# Side-chain changes in a minibinder against a DNA methyltransferase

A tryptophan, the second of an adjacent pair, offered its broad indole ring at the binding site of this target, a DNA methyltransferase from Actinomycetota. Serines, prolines and scattered acidic residues made up much of the remaining site.

Target sequence, possibly a single domain: MRDPSVRDERVLAVVSLVPPGNLVSYGDIAELLGECGFSCTARQVARALSEFGSSVPWWRVVQSGGTLAEQVLARARESLAAEGVVTDGRRVDLKGRRWHPDLDEVRAALAGSGLL

Starting binder, 93 residues: LHILFFIRLYYRLRREVRERGSVSREEVEEEKRAFLRDVARSDKTEEQKREIARAAREVFRHLAREFFGSGEDRLSERIQAFAALYEAMRRAQ

Backbone model:
């Protein structure tokens, strides 16, 4: 209903960078933004994706410990399977598939989007 | 040429539907032409330009289905098209 804030746009931009077959937690996104100088909490990441995630690969963002949120499980499982990521119940291998970007790559994407 | 262009476009179109009941087909076609023009004039390699343009056309096709087509219910396909575009742009150095 509302328009995305600059914080929401930063979250969406970073999530858009997660490669297929890779995973991050909500906290990982918040930490990456924090390392770029932008205060962000995992709850704020979750809110941004809940409200505005329909244009980004939201299924690559999971709860800490590798757990998928119950309400999106079926759709996330389908998208993850297409990328070769196996789910076991609600769980995925976050540790084995964790995205570890170069911070300069993240900064460059934010700069190119006018978000620095 | 940036990732947020499409995110912002999508939510602007959503707002226009909410506020005006529909979205101008000509407006979306103009956005498509402008983006493809920017790709062509960018300093990317020719291969990168082709990959980004191909992925962008897929995104615009899905936007047209959602906003102008009947039975637009392919959320997962549209998001996959966005994801492919973001990957092409990320791979472009």
């Amino acid at each position: 209903m509302r328009d995305p804030s600059v914080r929401d746009e930063r979250v969406l931009a970073v999530v858009s960078l997660v490669p297929p077959g890779n995973l991050v937690s909500y906290g990982d996104i918040a930490e990456l933004l924090g390392e770029c100088g932008f205060s962000c909490t995992a709850r704020q990441v979750a809110r941004a994706l809940s409200e505005f995630g329909s244009s980004v690969p939201w299924w690559r963002v999971v709860q800490s410990g590798g757990t998928l949120a119950e309400q999106v499980l079926a759709r996330a499982r389908e998208s993850l399977a297409a990328e070769g990521v196996v789910t076991d119940g609600r769980r995925v291998d976050l540790k084995g598939r964790r995205w570890h970007p170069d911070l300069d790559e993240v900064r460059a994407a934010l700069a190119g989007s006018g978000l620095l | 040429l940036h990732i947020l262009f499409f995110i912002r476009l999508y939510y602007r179109l959503r707002r226009e539907v909410r506020e005006r009941g529909s979205v101008s087909r000509e407006e979306v076609e103009e956005e498509k032409r402008a983006f493809l023009r920017d790709v062509a004039r960018s300093d990317k390699t020719e291969e990168q330009k082709r990959e980004i343009a191909r992925a962008a056309r897929e995104v615009f096709r899905h936007l047209a289905r959602e906003f102008f087509g009947s039975g637009e219910d392919r959320l997962s396909e549209r998001i996959q098209a966005f994801a492919a575009l973001y990957e092409a742009m990320r791979r472009a150095q």

All structures were computed, and every effect on binding was a prediction drawn from the modelled interface, with nothing measured.

The binder initially laid helix 1 against target residues including Pro4, Glu9 and Phe52. Helix 4 ran from that tryptophan, Trp59, across the target's Ser55 and Ser16 to Pro19 and Glu105. Each variant was built on the best design so far, called the template.

## Tyr11Trp

The Tyr11Trp variant showed far better predicted binding. In helix 1, tyrosine had rested on the target's Pro4 and Phe52, hydrogen bonding to Ser54 and the Phe52 backbone. Tryptophan kept that packing, reached Met1 and bonded to Ser55 instead. Its larger ring probably covered this nonpolar patch more fully while still offering a hydrogen bond donor. Although binder Gln80 left target Trp59, the variant became the template.

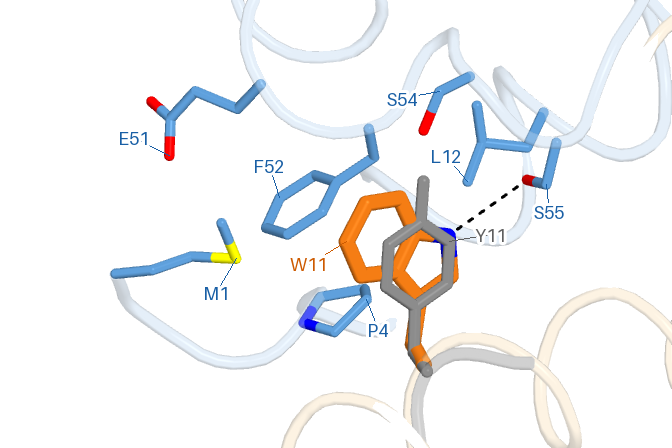
Tyr11Trp near Met1, Pro4, Phe52 and Ser55, with the old side chain gray, the new one orange and target residues blue. Here and below, any dashes link polar atoms that lie close in one sampled model; a bond that most other predictions lack is treated as absent in the text.

## Val23Ala, Ser70Leu and Ile79His

In the variant combining Val23Ala, Ser70Leu and Ile79His, predicted recognition of the target was poorer. Loop positions 23 and 70 had no lasting target contact before or after. In helix 4, residue 79 stayed on target Trp59 but exchanged Ser54 for Trp58. Binder Tyr10 moved against Ser54, while Arg78 lost its hydrogen bond to that serine's backbone. This variant alone could not show which change was responsible.

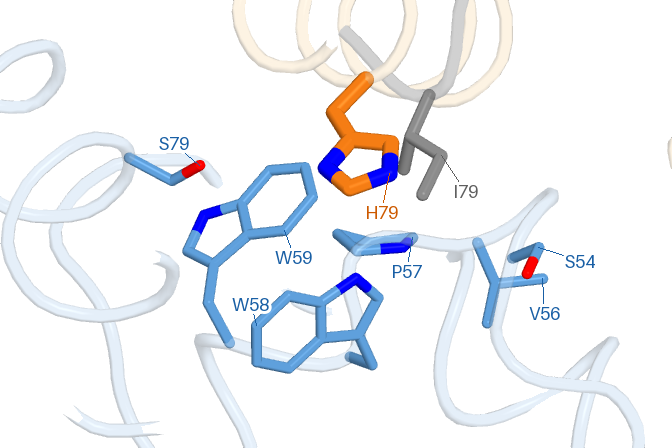
Ile79His beside target Ser54, Trp58 and Trp59.

## Tyr86Phe

Tyr86Phe gave a binder predicted to be looser than the template. This helix 4 tyrosine had lain against the target's Ser16, Val56 and Pro57 and hydrogen bonded to the Ser55 backbone. Phenylalanine, which lacks the hydroxyl, retained only Ser16. In this template, the hydroxyl may have helped to seat the ring.

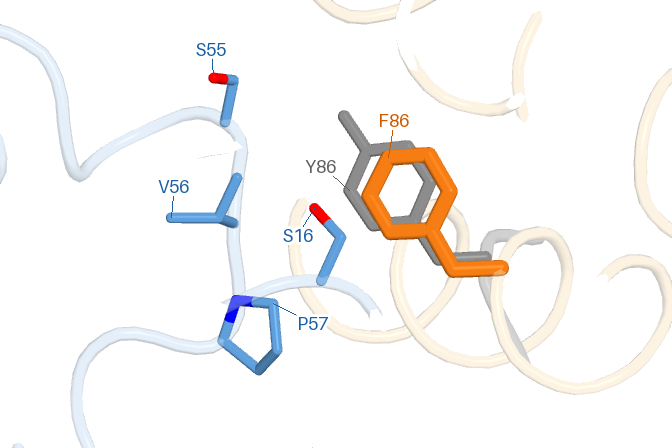
Tyr86Phe among target Ser16, Ser55, Val56 and Pro57.

## Glu87Arg

With Glu87Arg present, the binder's hold was expected to loosen greatly. Glutamate in helix 4 had leaned on target Pro20, whereas arginine found no stable partner and the whole binder shifted. New contacts formed, including binder Leu75 on target Trp59, but binder Ile7, Ile79 and Ala83 came away from Val56, Ser54 and Trp59, respectively. Reversing the charge near the binder's own Arg90 may have disturbed this end of the helix.

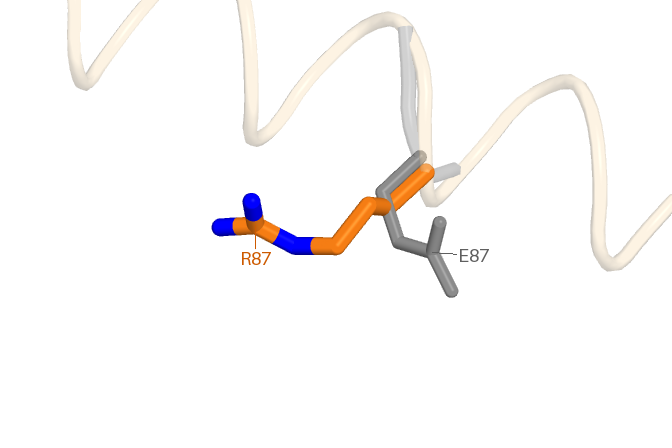
Glu87Arg with the old binder overlaid on the new pose and no target residue near enough to draw.

## Arg18Met, Arg78His and Phe82Leu

Our model suggested that Arg18Met, Arg78His and Phe82Leu together severely hindered recognition. In the template, Arg18 in helix 1 formed a salt bridge with target Asp3. On helix 4, Arg78 bonded to the target's Ser54 backbone and Phe82 covered Ser55. The variant could not be placed reliably, so its contacts were unknown. Removing charge, reach and an aromatic face at once plausibly left both helices with too little support.

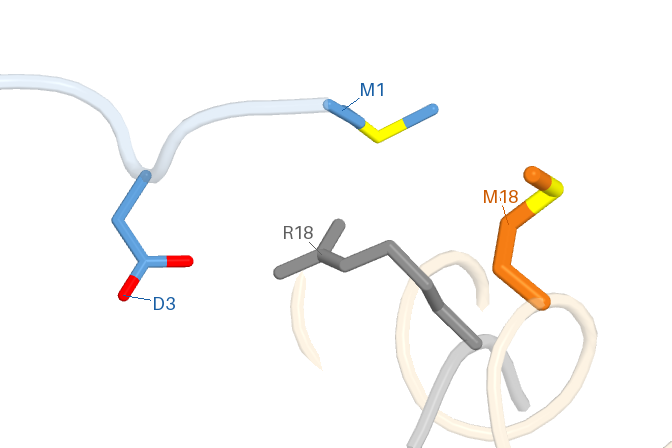
Arg18Met near target Met1 and Asp3.

## Ile3Phe, Ile79Met and Glu87Tyr

The variant with Ile3Phe, Ile79Met and Glu87Tyr showed much poorer predicted binding. Phe3 in helix 1 kept the contact with target Ser16. Met79 left the target's Ser54 and spread over Ser55, Val56, Pro57 and Trp59, while Tyr87 left Pro20 and only grazed Leu17 and Pro19. Despite gains elsewhere, binder Leu4, Ile7 and Ala83 lost packing against Glu9, Val56 and Trp59, respectively. The added bulk may have unsettled the fit.

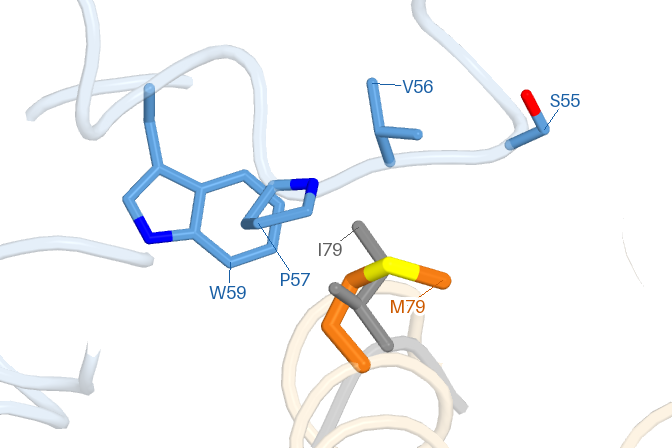
Ile79Met near target Ser55, Val56, Pro57 and Trp59, with the old binder overlaid on the new pose.

## Val23Ala

In the Val23Ala variant, computed recognition was poorer. Neither side chain engaged the target steadily from this loop, and binder Gln80 even regained target Trp59, so the contacts did not explain the result. Valine may have supported the binder's own fold.

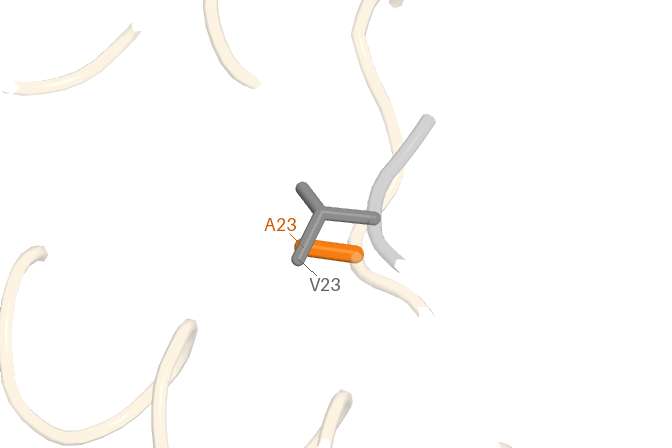
Val23Ala, with no target residue close enough to show.

## Ile79His

Ile79His alone left the binder likely looser than the template, by prediction. Histidine preserved isoleucine's packing on target Ser54 and Trp59, added Trp58, and hydrogen bonded to Trp58 and the Ser54 backbone. Binder Tyr10 also reached Ser54. However, binder Trp11 lost its bond to Ser55, and Arg78 its bond to the Ser54 backbone. The local gains apparently failed to repay those losses, and the template stood.

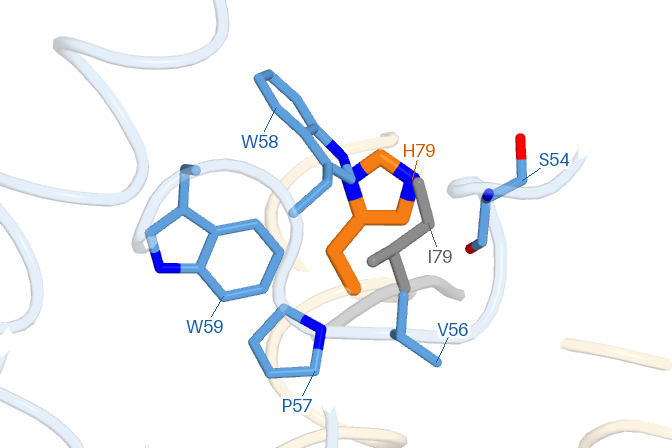
Ile79His alongside target Ser54, Val56, Pro57, Trp58 and Trp59.

## Arg90His

Once Arg90His was in place, the modelled hold loosened. From helix 4, arginine had stretched over the target's Leu17 and Pro19 and formed a salt bridge with Glu105. Histidine touched and hydrogen bonded to Glu105 only, and binder Ala83 and Tyr86 slipped off Trp59 and Pro57. A shorter, mostly neutral side chain probably could not replace arginine's combination of length and charge.

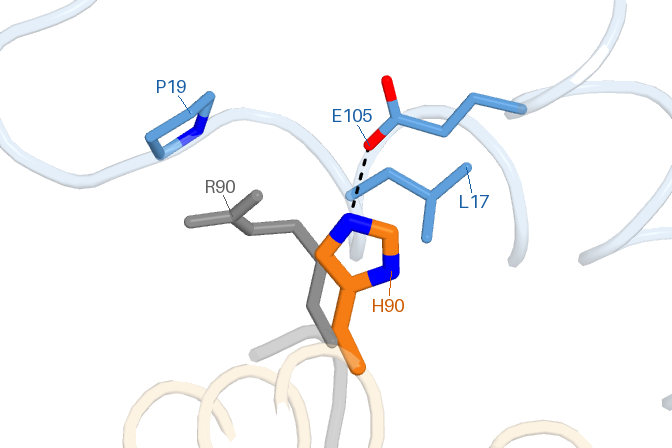
Arg90His beside target Leu17, Pro19 and Glu105.

## Ile3Ala, Ile79His and Tyr86Phe

Our model suggested that Ile3Ala, Ile79His and Tyr86Phe together enhanced recognition, and all three entered the template. Ala3 merely brushed target Ser16, where isoleucine had packed. His79 again added packing and a hydrogen bond at target Trp58. Phe86 gave up the target's Pro57 and Ser55 backbone but held Val56 as well as Ser16. Binder Trp11 bonded to the Phe52 backbone, Tyr10 met Ser54, and Arg74 paired with target Glu78, although Arg78 released the Ser54 backbone.

Ile79His and Tyr86Phe had each been unfavorable alone, so their effects depended on context. Perhaps a smaller residue at position 3 let the helices settle differently around Ser16, but Ile3Ala was never tested by itself.

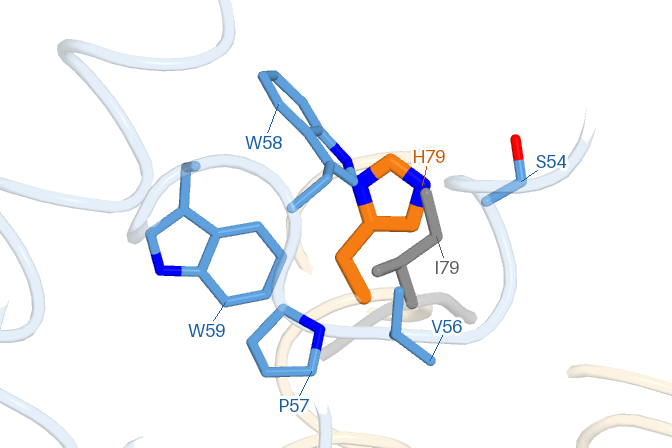
Ile79His with target Ser54, Trp58 and Trp59 nearby.

## Ser70Leu

The Ser70Leu variant showed essentially unchanged predicted binding and was not retained. Neither residue made a persistent target contact from this loop. Binder Arg78 recovered its bond to the target's Ser54 backbone while Arg74 lost its salt bridge to target Glu78, possibly an even trade.

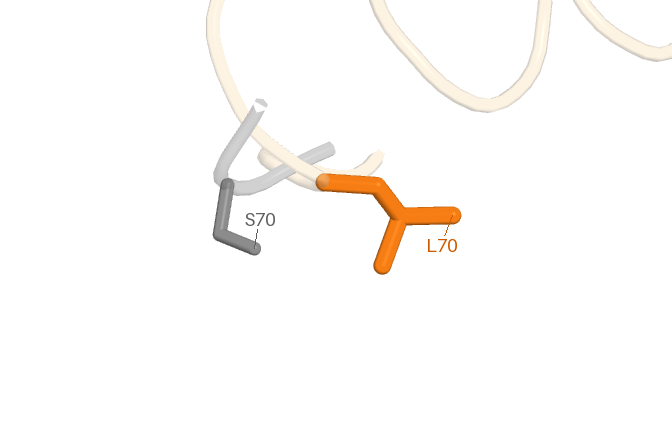
Ser70Leu, with no target residue within drawing range.

## Trp11Val

In the Trp11Val variant, predicted recognition was far poorer. Tryptophan had nestled against target Pro4, Phe52 and Ser54, hydrogen bonding to Ser55 and the Phe52 backbone. With valine, no dependable binding arrangement emerged. Its small side chain offers neither a broad face nor a donor, and the result suggested that position 11 anchored the interface.

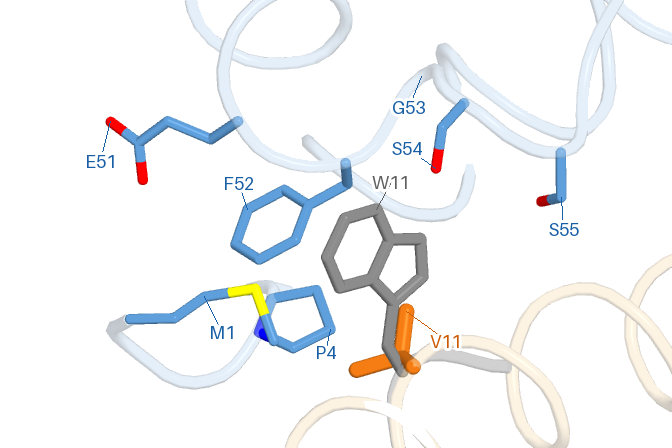
Trp11Val near target Pro4, Phe52, Ser54 and Ser55.

## Ala3Gly, Leu4Phe and Phe82Val

Ala3Gly, Leu4Phe and Phe82Val produced a binder predicted to be much looser than the template. In helix 1, Phe4 kept leucine's contacts with target Glu9, Ser113 and Leu115 and added Leu12 and Ala13. Binder Gly3 and Val82 lost touch with Ser16 and Ser55, and among other rearrangements Trp11 lost its bond to the Phe52 backbone. Glycine's tendency to weaken helices, crowding at position 4 or the missing ring at 82 could each have contributed.

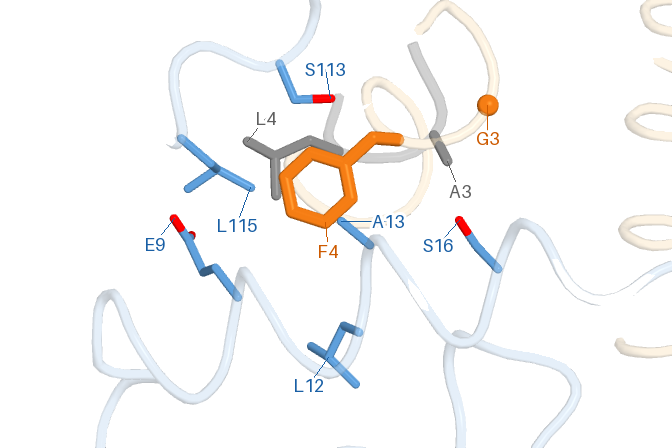
Leu4Phe and Ala3Gly near target Glu9, Leu12, Ala13, Ser16, Ser113 and Leu115.

## Leu4Ala, Arg14Leu and His79Asn

With Leu4Ala, Arg14Leu and His79Asn present, the binder's grip was expected to stay about the same, and the template was kept. Ala4 retained only target Ser113, and Asn79 only Trp59. Position 14 in helix 1 had no regular partner either way. Binder Arg8 traded packing on Glu9 for a bond to the Ser113 backbone, Tyr10 left Ser54, and Trp11 lost its Ser55 bond. The contacts did not explain why so many losses cost so little.

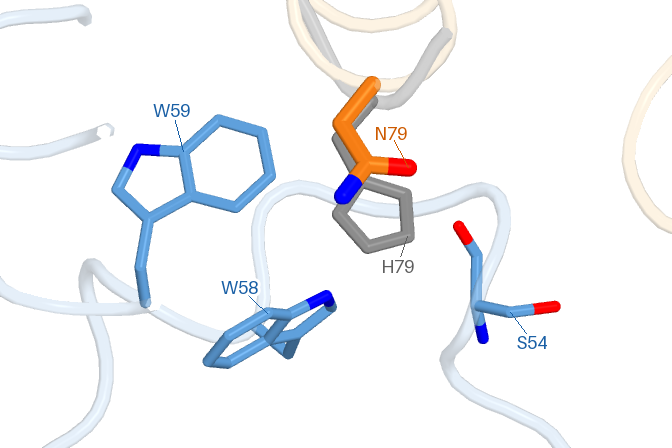
His79Asn beside target Ser54, Trp58 and Trp59.

## Trp11Tyr, Arg74Gly and Phe86Tyr

Our model suggested that Trp11Tyr, Arg74Gly and Phe86Tyr together strongly hindered recognition. Tyr11 kept the target's Pro4 and Phe52 and reached Met1, but lost Ser54 and Ser55. Glycine at loop position 74 removed the salt bridge to target Glu78, while Tyr86 restored the bond to the Ser55 backbone. The earlier single changes made the loss of Trp11 a likely contributor, though this variant did not isolate it.

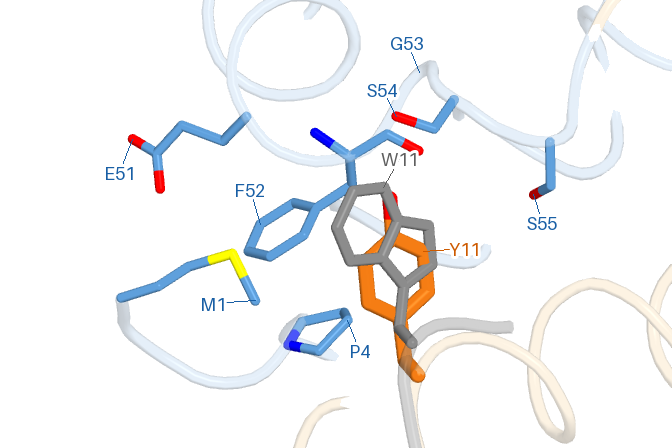
Trp11Tyr among target Met1, Pro4, Phe52, Ser54 and Ser55.

## Asp73Glu

The Asp73Glu variant showed better predicted binding and became the template. Neither acid touched the target consistently from this loop. Elsewhere, binder Arg78 bonded to both the backbone and side chain of target Ser54, and Trp11 settled against Ser55, while Tyr10 left Ser54 and Arg18 lost its salt bridge to Asp3. The benefit was presumably indirect, with the longer side chain perhaps adjusting the loop leading into helix 4.

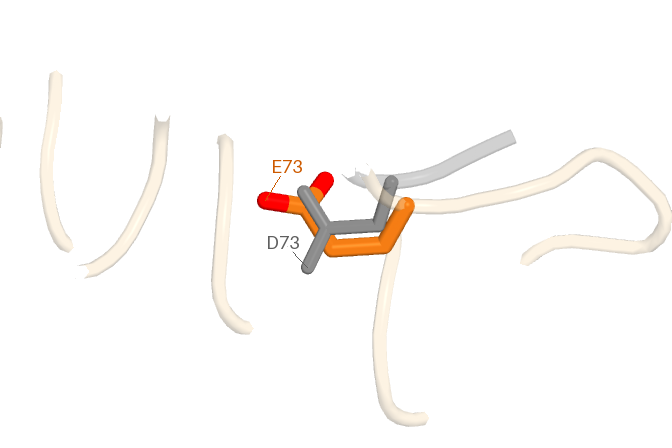
Asp73Glu, with no target residue near enough to appear.

## Glu87Trp

In the Glu87Trp variant, predicted recognition was intact but about level with the template, so glutamate stayed. Tryptophan maintained the contact with target Pro20 and added Pro19. Proline rings often suit aromatic faces, yet this brought no clear gain. Position 87 apparently tolerated bulk and did not require a negative charge, hinting that arginine's earlier trouble lay in its positive one.

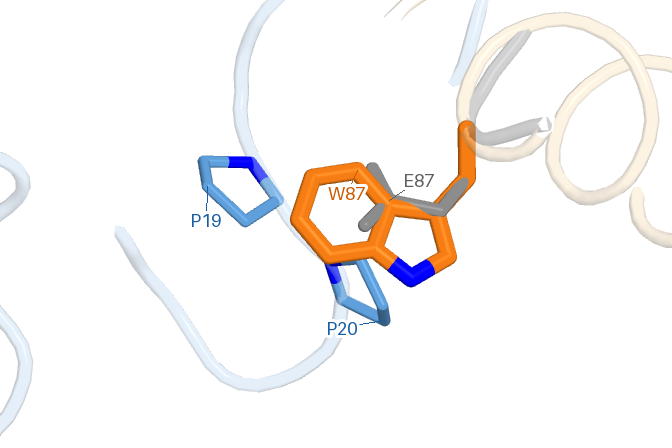
Glu87Trp next to target Pro19 and Pro20.

## The resulting design and the target's preferences

The best design was the Asp73Glu variant, which also carried Ile3Ala, Tyr11Trp, Ile79His and Tyr86Phe. It was predicted to bind far better than the starting binder, with a confidently modelled interface.

Final sequence: LHALFFIRLYWRLRREVRERGSVSREEVEEEKRAFLRDVARSDKTEEQKREIARAAREVFRHLAREFFGSGEERLSERHQAFAALFEAMRRAQ

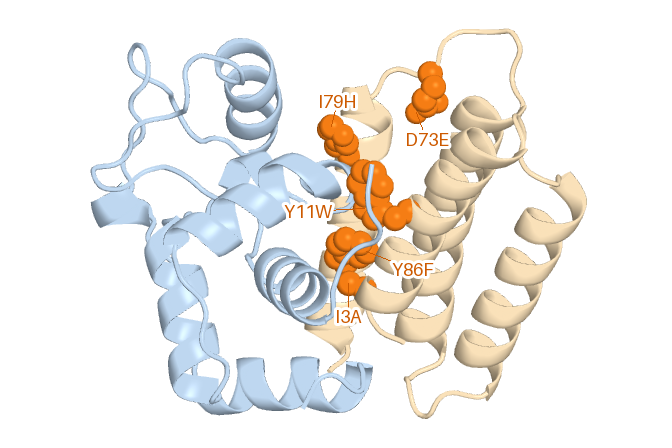
The whole final complex, with the target pale blue, the binder pale orange and side chains that differ from the start as orange spheres.

The predictions most clearly favored tryptophan at binder position 11, covering the target's Met1, Pro4 and Phe52 and hydrogen bonding to Ser55. They also favored a long, positive side chain at 90, spanning Leu17 and Pro19 to meet Glu105. Binder Arg78 and Phe82 appeared to suit target Ser54 and Ser55, though each was changed only in combination. Binder Ile7 supplied nonpolar packing, and Arg8 and Arg15 paired with target Glu9 and Asp3, but none of these was varied.

Histidine at binder position 79, against the target's tryptophan pair, and phenylalanine at 86 were favored only as a set with alanine at 3. Away from the interface, the predictions preferred valine at 23 and glutamate at 73. They argued against valine at 11, arginine at 87 and histidine at 90, and against combinations that removed the ring at 82. Extra contacts at one position were a poor guide to predicted binding when they came with losses elsewhere along the helices.